# Tuning a nanobody against the amidase AmpD

Our starting design is a nanobody modelled against AmpD, a 1,6-anhydro-N-acetylmuramyl-L-alanine amidase from Pseudomonadota. All structures and binding outcomes here come from computation, not from experiments.

Target: MPIDQGWLEGARRLVSPNQDVRPEGEISLLVLHSISLPPGQFSGDAIERLFTNRLDAEAHPYFAAISGLRVSAHLLIRRDGGCVQFVPFTARAWHAGRSWWRDGQRWRRALNDFSVGIELEGMR

Starting nanobody: EVQLVESGGGLVQPGGSLRLSCTASGMKYPRYALGWYRQAPGNQRELAATISNRGITTYADSVKGRFTISRDKNTVYLQMNSLKPEDTAVYYCHLLELENIYNPTHYWGQGTQVTVSS

Predicted complex (target, then binder):
Amino acid sequence: MPIDQGWLEGARRLVSPNQDVRPEGEISLLVLHSISLPPGQFSGDAIERLFTNRLDAEAHPYFAAISGLRVSAHLLIRRDGGCVQFVPFTARAWHAGRSWWRDGQRWRRALNDFSVGIELEGMR
Amino acid sequence: EVQLVESGGGLVQPGGSLRLSCTASGMKYPRYALGWYRQAPGNQRELAATISNRGITTYADSVKGRFTISRDKNTVYLQMNSLKPEDTAVYYCHLLELENIYNPTHYWGQGTQVTVSS
Repeated sequence: MPIDQGWLEGARRLVSPNQDVRPEGEISLLVLHSISLPPGQFSGDAIERLFTNRLDAEAHPYFAAISGLRVSAHLLIRRDGGCVQFVPFTARAWHAGRSWWRDGQRWRRALNDFSVGIELEGMR
Repeated sequence: EVQLVESGGGLVQPGGSLRLSCTASGMKYPRYALGWYRQAPGNQRELAATISNRGITTYADSVKGRFTISRDKNTVYLQMNSLKPEDTAVYYCHLLELENIYNPTHYWGQGTQVTVSS
């Protein structure tokens, strides 16, 4: 699939407000996450609602617990292969929090700054 | 190490009231939810009520309007009014600790018996 200004052309675009500028513009790491919301459930739009700050906190105790978190990923790949993009790859998504990575001979923190976050709908 | 200290169970007649409390300590992360689950003999453990660190509450349908969950810092309370025999169960304090949205950790108290008998 071609990429146009950071957007994957084959994906449904659902823009997340949970993004900002990459401080150095570097994109050098791909991070894969496994996600299901509520945990163990693989239907509905809870992930899309979470990443766009529209999660219904009253619908499930887990949603109440994570309500108010400002998080996102660049891309969600659903179990049926459907693809939703929330953040252009050129922007920073908020998927890794405080995190560490070894890049050859050094440790790097703040993975959000230089990575692309992809959520795979599936088991933990 | 996370620890949950429960109190407040007991025996009460139908229509009566009890107040449970649970104090949590040892959390590594500031975001956690507190709550109560209950388990009657022969049944699976089920949610009664939860409260998030932002004060968002969730109740099982079977207790709505009769139970009220509240929180003061790391202590959670469950006010149980209009108690019925079907509320008889072991009540477990529950803590859901969130490092991030991918790795929730569940902690359980030892349980306190609530018995509602006619």

Numbering runs sequentially along each chain, without an antibody numbering scheme. The nanobody's CDR2 lies against target Ala57, Pro61 and Ala64, while its CDR1 residue Arg31 hydrogen-bonds to the backbone of target Ser67. CDR3 covers target Tyr62, Ala65 and Ile66 and reaches toward His33 and Glu119.

Every swap is in the nanobody, and each design is built on the running best and compared with it.

## CDR2 and the tip of CDR3

What does Ser52Thr/Ile56Ser/Tyr102Leu do?

Prediction: It is deleterious, and no reliable binding pose emerges. Leucine cannot reproduce Tyr102's hydrogen bond to target Glu119, and serine offers target Ala57 and Ala64 less nonpolar surface. Either could matter.

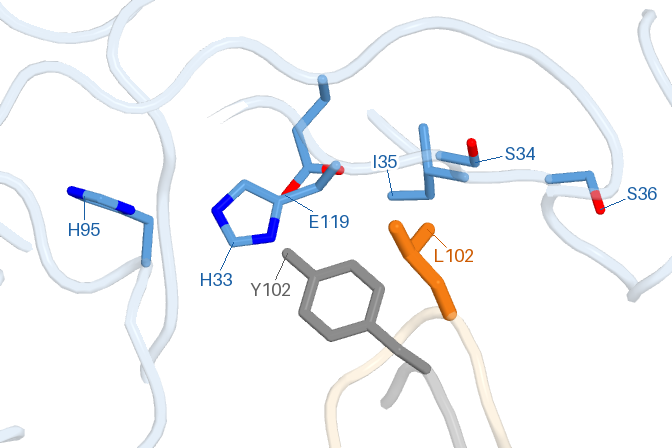
Tyr102Leu near target His33, Ile35 and Glu119, with the old side chain gray, the new one orange and target residues blue. In every panel, a dashed line is a polar contact in that particular model; the text goes by what most predictions agree on, which may be fewer bonds.

How does Ser52Gln/Thr58Ala/Ile101Tyr fare?

Prediction: Affinity is lower, with no dependable model of the complex. Larger side chains may crowd the spots where Ser52 meets target Ala64 and Ile101 meets Ile66, while alanine offers Pro61 less contact.

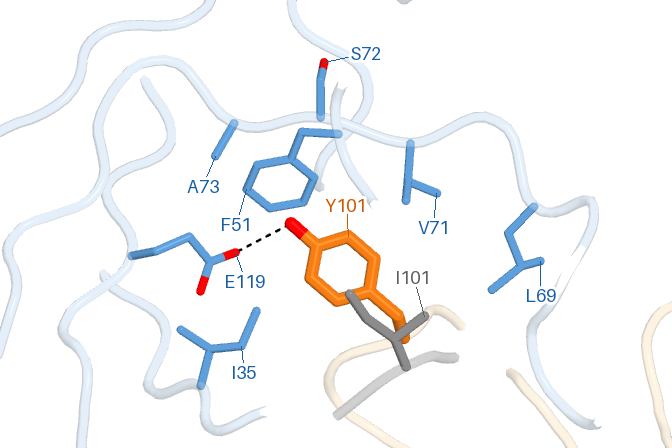
Ile101Tyr near target Phe51, Leu69 and Val71.

What about Leu98Val/Tyr102Phe/Pro104Gly, all in CDR3?

Prediction: The trio hurts, leaving the pose uncertain. Phenylalanine lacks the hydroxyl that bonds to target Glu119, and the other swaps trim side chains that rest on Tyr62.

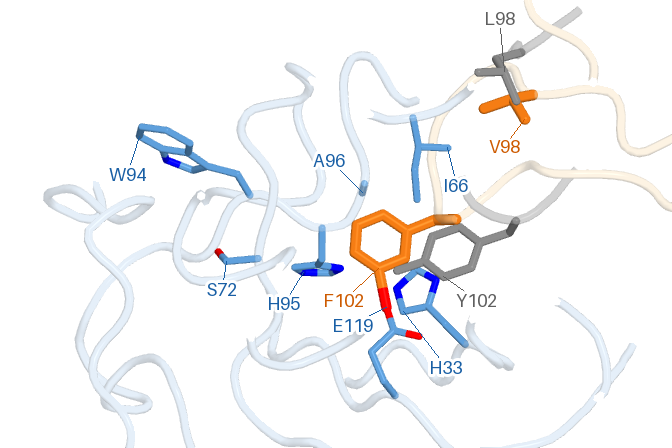
Tyr102Phe and Leu98Val near target His33, Ile66 and Glu119.

And Tyr102His alone?

Prediction: This swap is beneficial. Histidine keeps the packing on target His33 and the hydrogen bond to Glu119, though it gives up Ile35. A smaller ring that still donates a hydrogen bond seems to suit this polar site. His102 joins the running best.

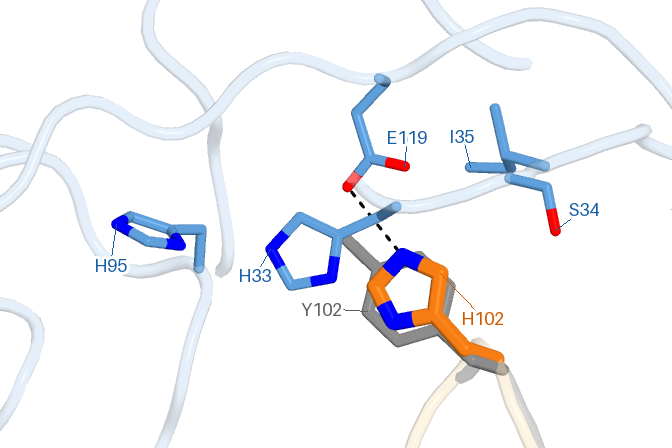
Tyr102His near target His33, Ile35 and Glu119.

## The helix from Pro61 to Ile66

What happens with Thr50Leu in CDR2?

Prediction: Affinity drops. Threonine only grazes target Pro61, whereas leucine packs on Ala64 and Ala65. However, the nanobody's Arg31 and Arg54 lose hydrogen bonds to the target backbone, so the added bulk may displace neighboring contacts.

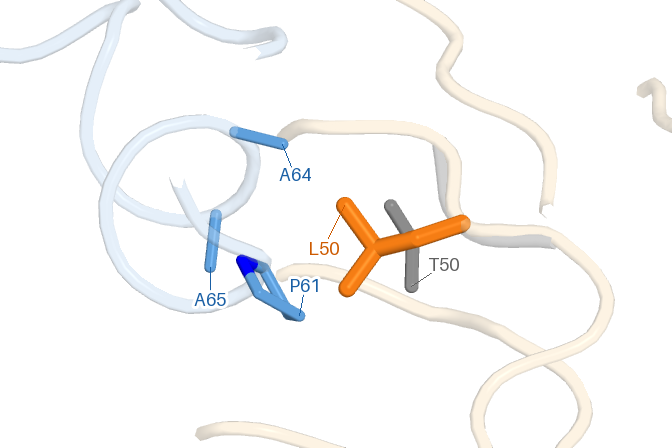
Thr50Leu near target Pro61, Ala64 and Ala65, with the old binder overlaid on the new pose.

Where does Tyr32Trp/Thr57Pro/His106Asn lead?

Prediction: The combination helps and is carried forward. None of the original residues touches the target steadily. Now Trp32 brushes target Ala65, Pro57 brushes Glu58, and Asn106 stays clear. The benefit may be indirect, since nanobody Ser52 gains a hydrogen bond to the backbone of target Ala64.

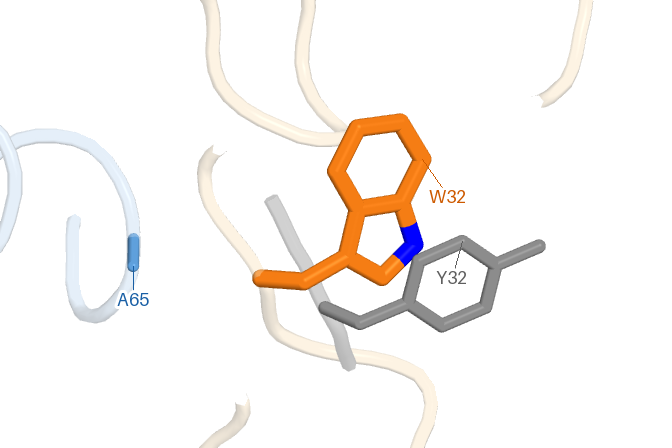
Tyr32Trp beside target Ala65.

How about Thr50Leu/Ser52Tyr/Pro104Leu?

Prediction: It is strongly deleterious, and no convincing pose remains. The original residues sit against target Pro61, Ala64 and Tyr62, respectively, and three larger ones may not fit.

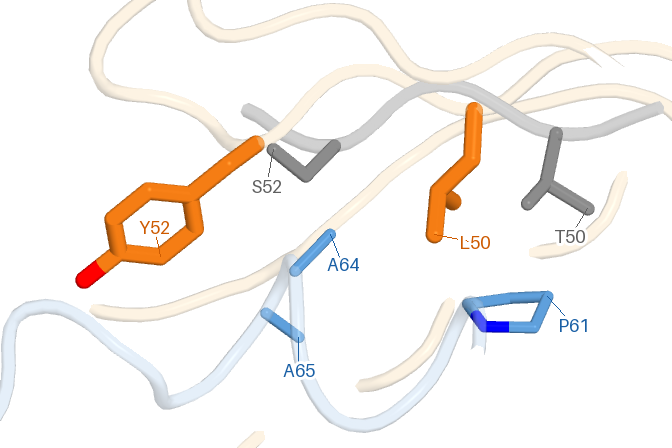
Ser52Tyr and Thr50Leu near target Pro61, Ala64 and Ala65.

What comes of Tyr29Trp/Arg54Gly/Leu98Lys?

Prediction: Affinity is much lower, and the nanobody cannot be placed reliably. Tyr29 and Arg54 make little or no contact beforehand, but Leu98 covers target Tyr62, Ala65 and Ile66. A charge on that nonpolar patch is a plausible culprit.

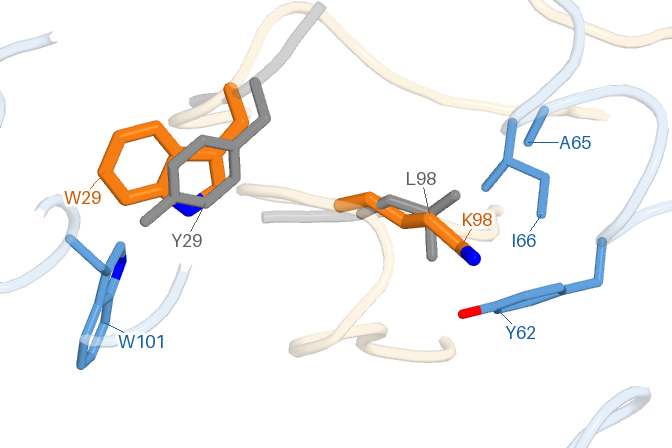
Leu98Lys and Tyr29Trp with target Tyr62, Ile66 and Trp101, the variant overlaid on the earlier pose.

What is the effect of Ser52Asn/Leu98Met?

Prediction: The pair hurts badly, again without a trustworthy pose. Asparagine may disturb serine's bond to target Ala64, and flexible methionine may fit the Tyr62 patch less well. Their effects cannot be separated.

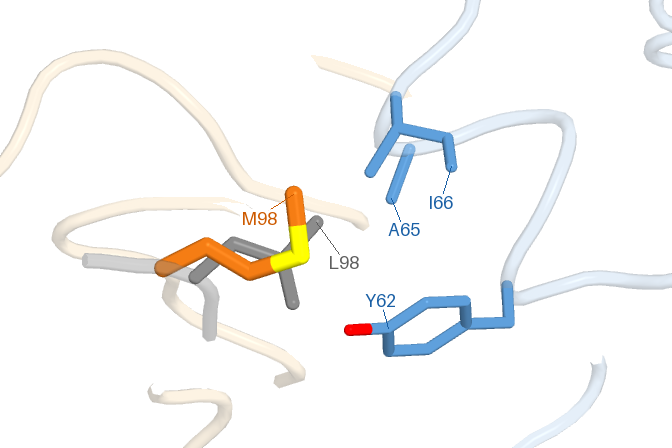
Leu98Met near target Tyr62, Ala65 and Ile66.

## The turn around Ser67 and Leu69

How does Arg31His/Ser52Gly/Pro104Thr compare?

Prediction: Affinity falls. His31 still packs on target Leu69 and Thr104 on Tyr62. But arginine's hydrogen bonds to the backbone of Ala65 and Ser67 disappear, as does serine's to Ala64, and new contacts elsewhere apparently do not compensate.

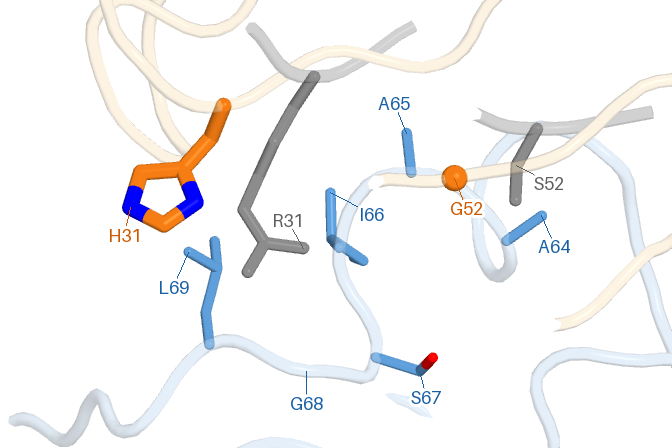
Arg31His and Ser52Gly near target Ala64, Ala65, Ser67 and Leu69.

What does Arg31Tyr/Asn53Leu bring?

Prediction: Affinity is higher, making this the running best. The pose shifts, and Tyr31 gives up arginine's contacts to graze target Arg98. Where Asn53 barely reaches target Ala65, Leu53 forms a backbone-to-backbone hydrogen bond with it and packs on Ile66 and Leu69. That nonpolar contact may outweigh the lost bonds.

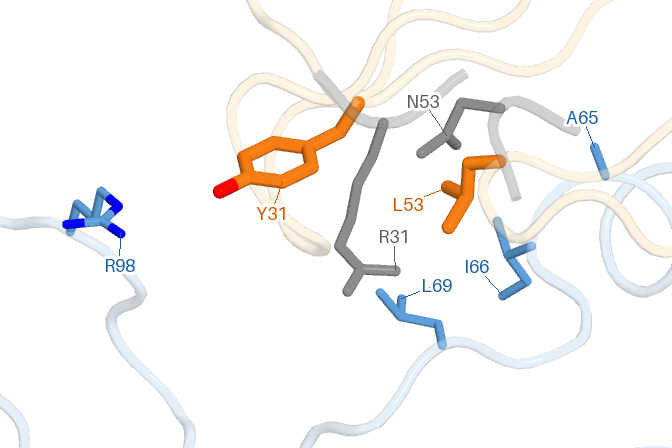
Arg31Tyr and Asn53Leu with target Ala65, Ile66, Leu69 and Arg98, the old binder overlaid on the new pose.

And Thr50His/Arg54Gln?

Prediction: This pair is highly deleterious. As the pose moves, position 50 switches from target Ala64 to Pro61. Arg54's packing on target Gly68 gives way to glancing contacts, and nanobody Ser52 loses its bond to Ser67. A looser hold on this turn may contribute.

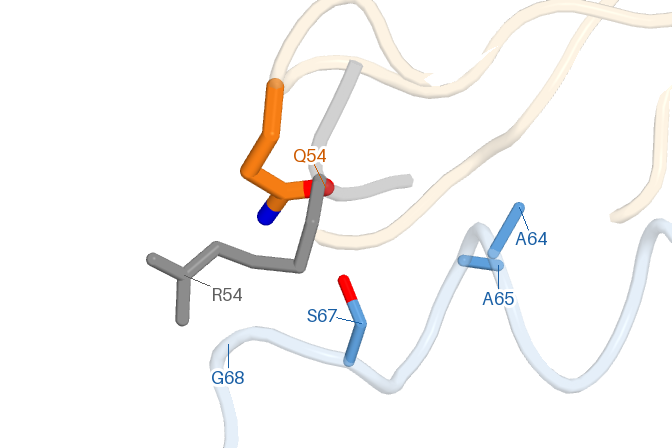
Arg54Gln near target Ala64, Ser67 and Gly68, with the old binder overlaid on the new pose.

## The surface from Ala57 to Tyr62

What follows from Thr58Val/Leu98Val/Pro104His?

Prediction: The set is beneficial, and all three swaps are kept. In a shifted pose, position 58 moves from target Ala64 to Glu58, His60 and Pro61. Val98 packs on Tyr62 and Ile66, which leucine had come to touch only lightly, and His104 keeps Tyr62 while adding Pro39. Leu98Val also appeared in an earlier losing design, so context may matter.

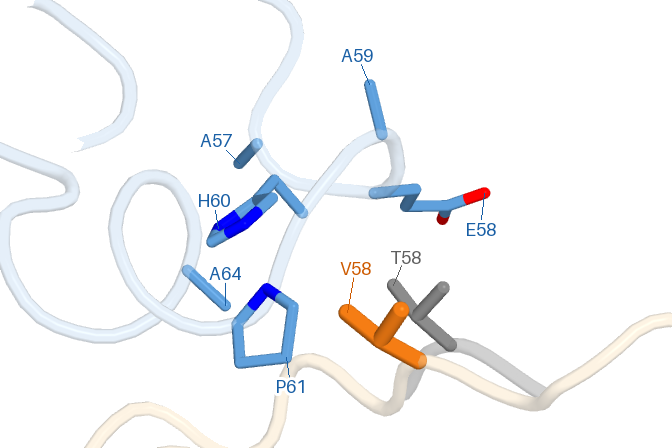
Thr58Val near target Glu58, His60 and Pro61, with the old binder overlaid on the new pose.

How does Ile56Leu/Val58Leu/Asn100Ser do?

Prediction: It hurts. Leu58 keeps valine's partners and position 100 still just brushes target Tyr62. Leu56, however, loses isoleucine's close packing on Ala57, Glu58 and Ala64, and nanobody Ser52 loses its bond to Ala64. Side-chain shape appears to count here.

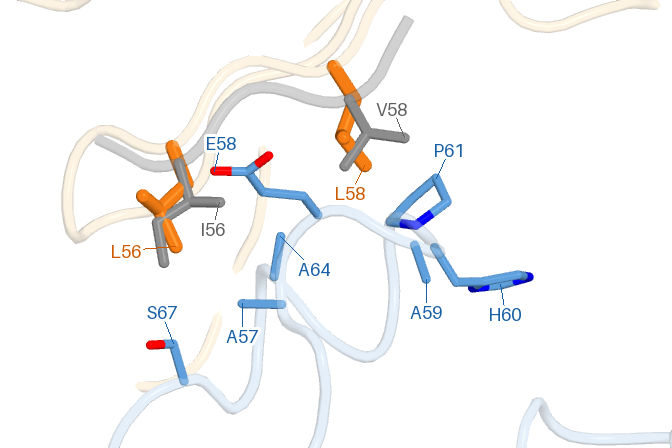
Val58Leu and Ile56Leu near target Ala57, Glu58, Pro61 and Ala64.

What about Leu96Ser by itself?

Prediction: Affinity is lower. Leucine packs against target Tyr62, while small, polar serine barely reaches it or Ala65. Lost cover for the aromatic ring is the likely cause.

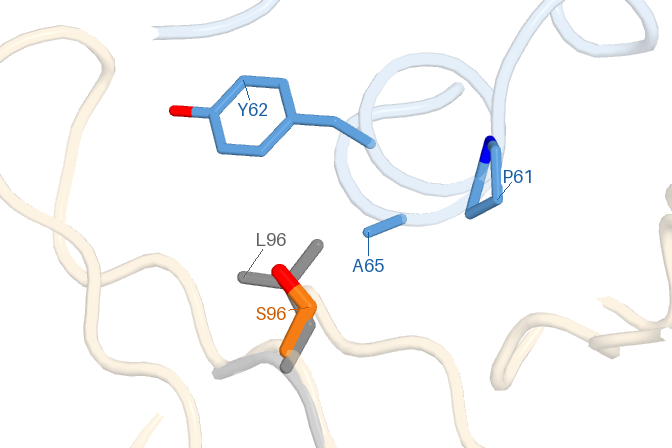
Leu96Ser near target Pro61, Tyr62 and Ala65.

What does Ala33Tyr/Ile56Pro do?

Prediction: Affinity falls sharply, and no credible pose is found. Tyrosine may be too large where Ala33 meets target Ala65, and proline may bend CDR2 where Ile56 rests on Ala57, Glu58 and Ala64.

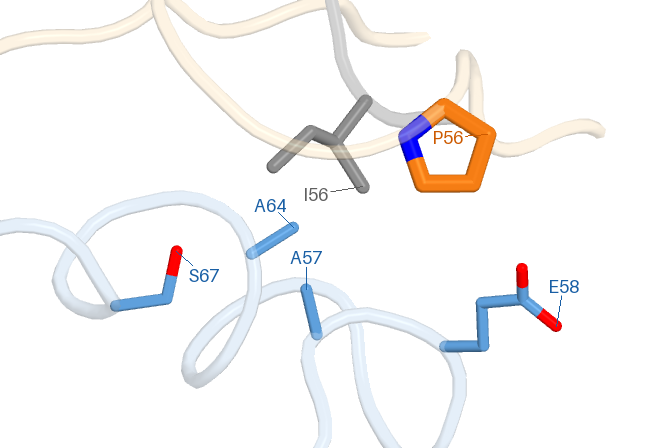
Ile56Pro near target Ala57, Glu58 and Ala64.

How does Thr50Gly/Val58Ala turn out?

Prediction: It hurts a great deal. Ala58 keeps valine's partners with less surface, and Gly50 nearly lets go of target Pro61. Nanobody Tyr31 also loses target Ile66, and Arg54 its bond to Ser67, suggesting that the smaller residues unsettle the wider interface.

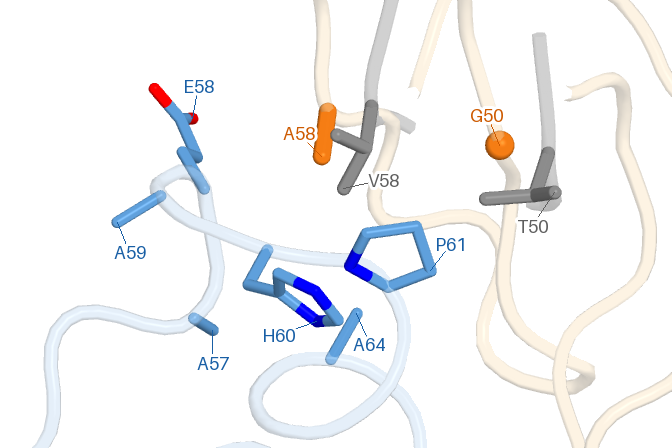
Val58Ala and Thr50Gly near target Glu58, His60 and Pro61.

And Thr50Asn/Ile56Arg/Leu96Phe?

Prediction: Affinity is far lower. Asn50 stays on target Pro61, Arg56 trades packing for a salt bridge with Glu58, and Phe96 extends from Tyr62 to His60 and Pro61. These gains seemingly cannot offset isoleucine's lost packing and, once more, the loss of Tyr31's contact with Ile66 and Arg54's with Ser67.

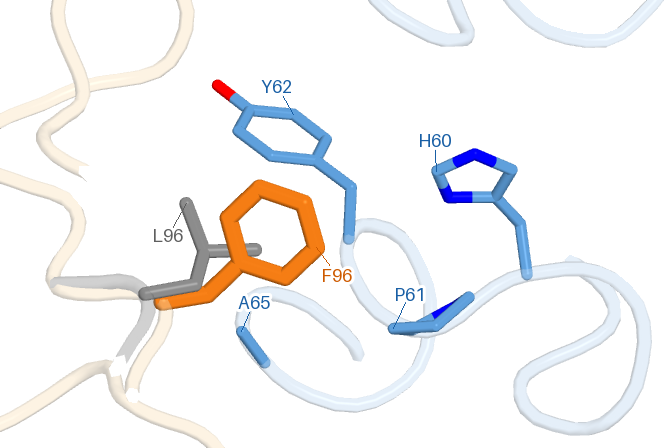
Leu96Phe near target His60, Pro61 and Tyr62.

## The whole interface

The best design overall is the one completed by Thr58Val/Leu98Val/Pro104His. It also carries Tyr102His, Tyr32Trp/Thr57Pro/His106Asn and Arg31Tyr/Asn53Leu. Its predicted affinity is much higher than the start's, and its interface is modelled with confidence.

Final nanobody: EVQLVESGGGLVQPGGSLRLSCTASGMKYPYWALGWYRQAPGNQRELAATISLRGIPVYADSVKGRFTISRDKNTVYLQMNSLKPEDTAVYYCHLLEVENIHNHTNYWGQGTQVTVSS

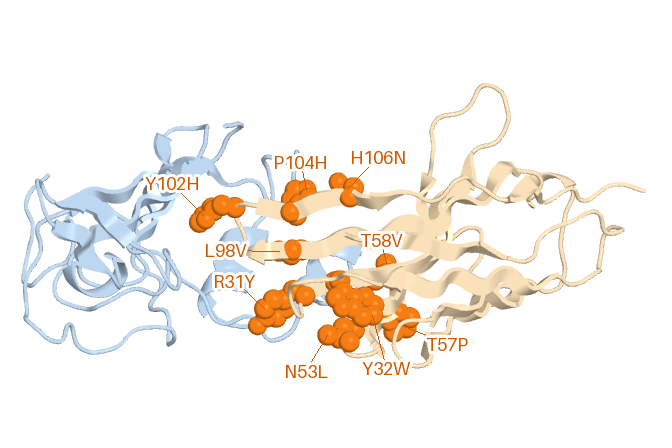
The final complex, with the target pale blue, the binder pale orange and side chains that differ from the start as orange spheres.

What does AmpD want from a binder? The predictions favor close, largely nonpolar cover of its Pro61 to Ile66 helix. Nanobody Leu96, Val98 and His104 surround target Tyr62, while Thr50 and Val58 meet Pro61. Tyr31 and small Ala33 rest on target Ala65, Ile56 on Ala57 and Ala64, and Ile101 on Leu50, Phe51 and Val71.

They also favor a few well-placed hydrogen bond donors: nanobody Ser52 and Arg54 for the backbone of target Ala64 and Ser67, and His102 for Glu119.

Single swaps give the clearest guidance: prefer histidine to tyrosine at nanobody position 102, and avoid leucine at 50 and serine at 96. Every design replacing Ser52 or Ile56 is also predicted to be worse, as is the one with a charge at 98, though other swaps always came along. In these models, a new contact is worth little if the surrounding ones are lost.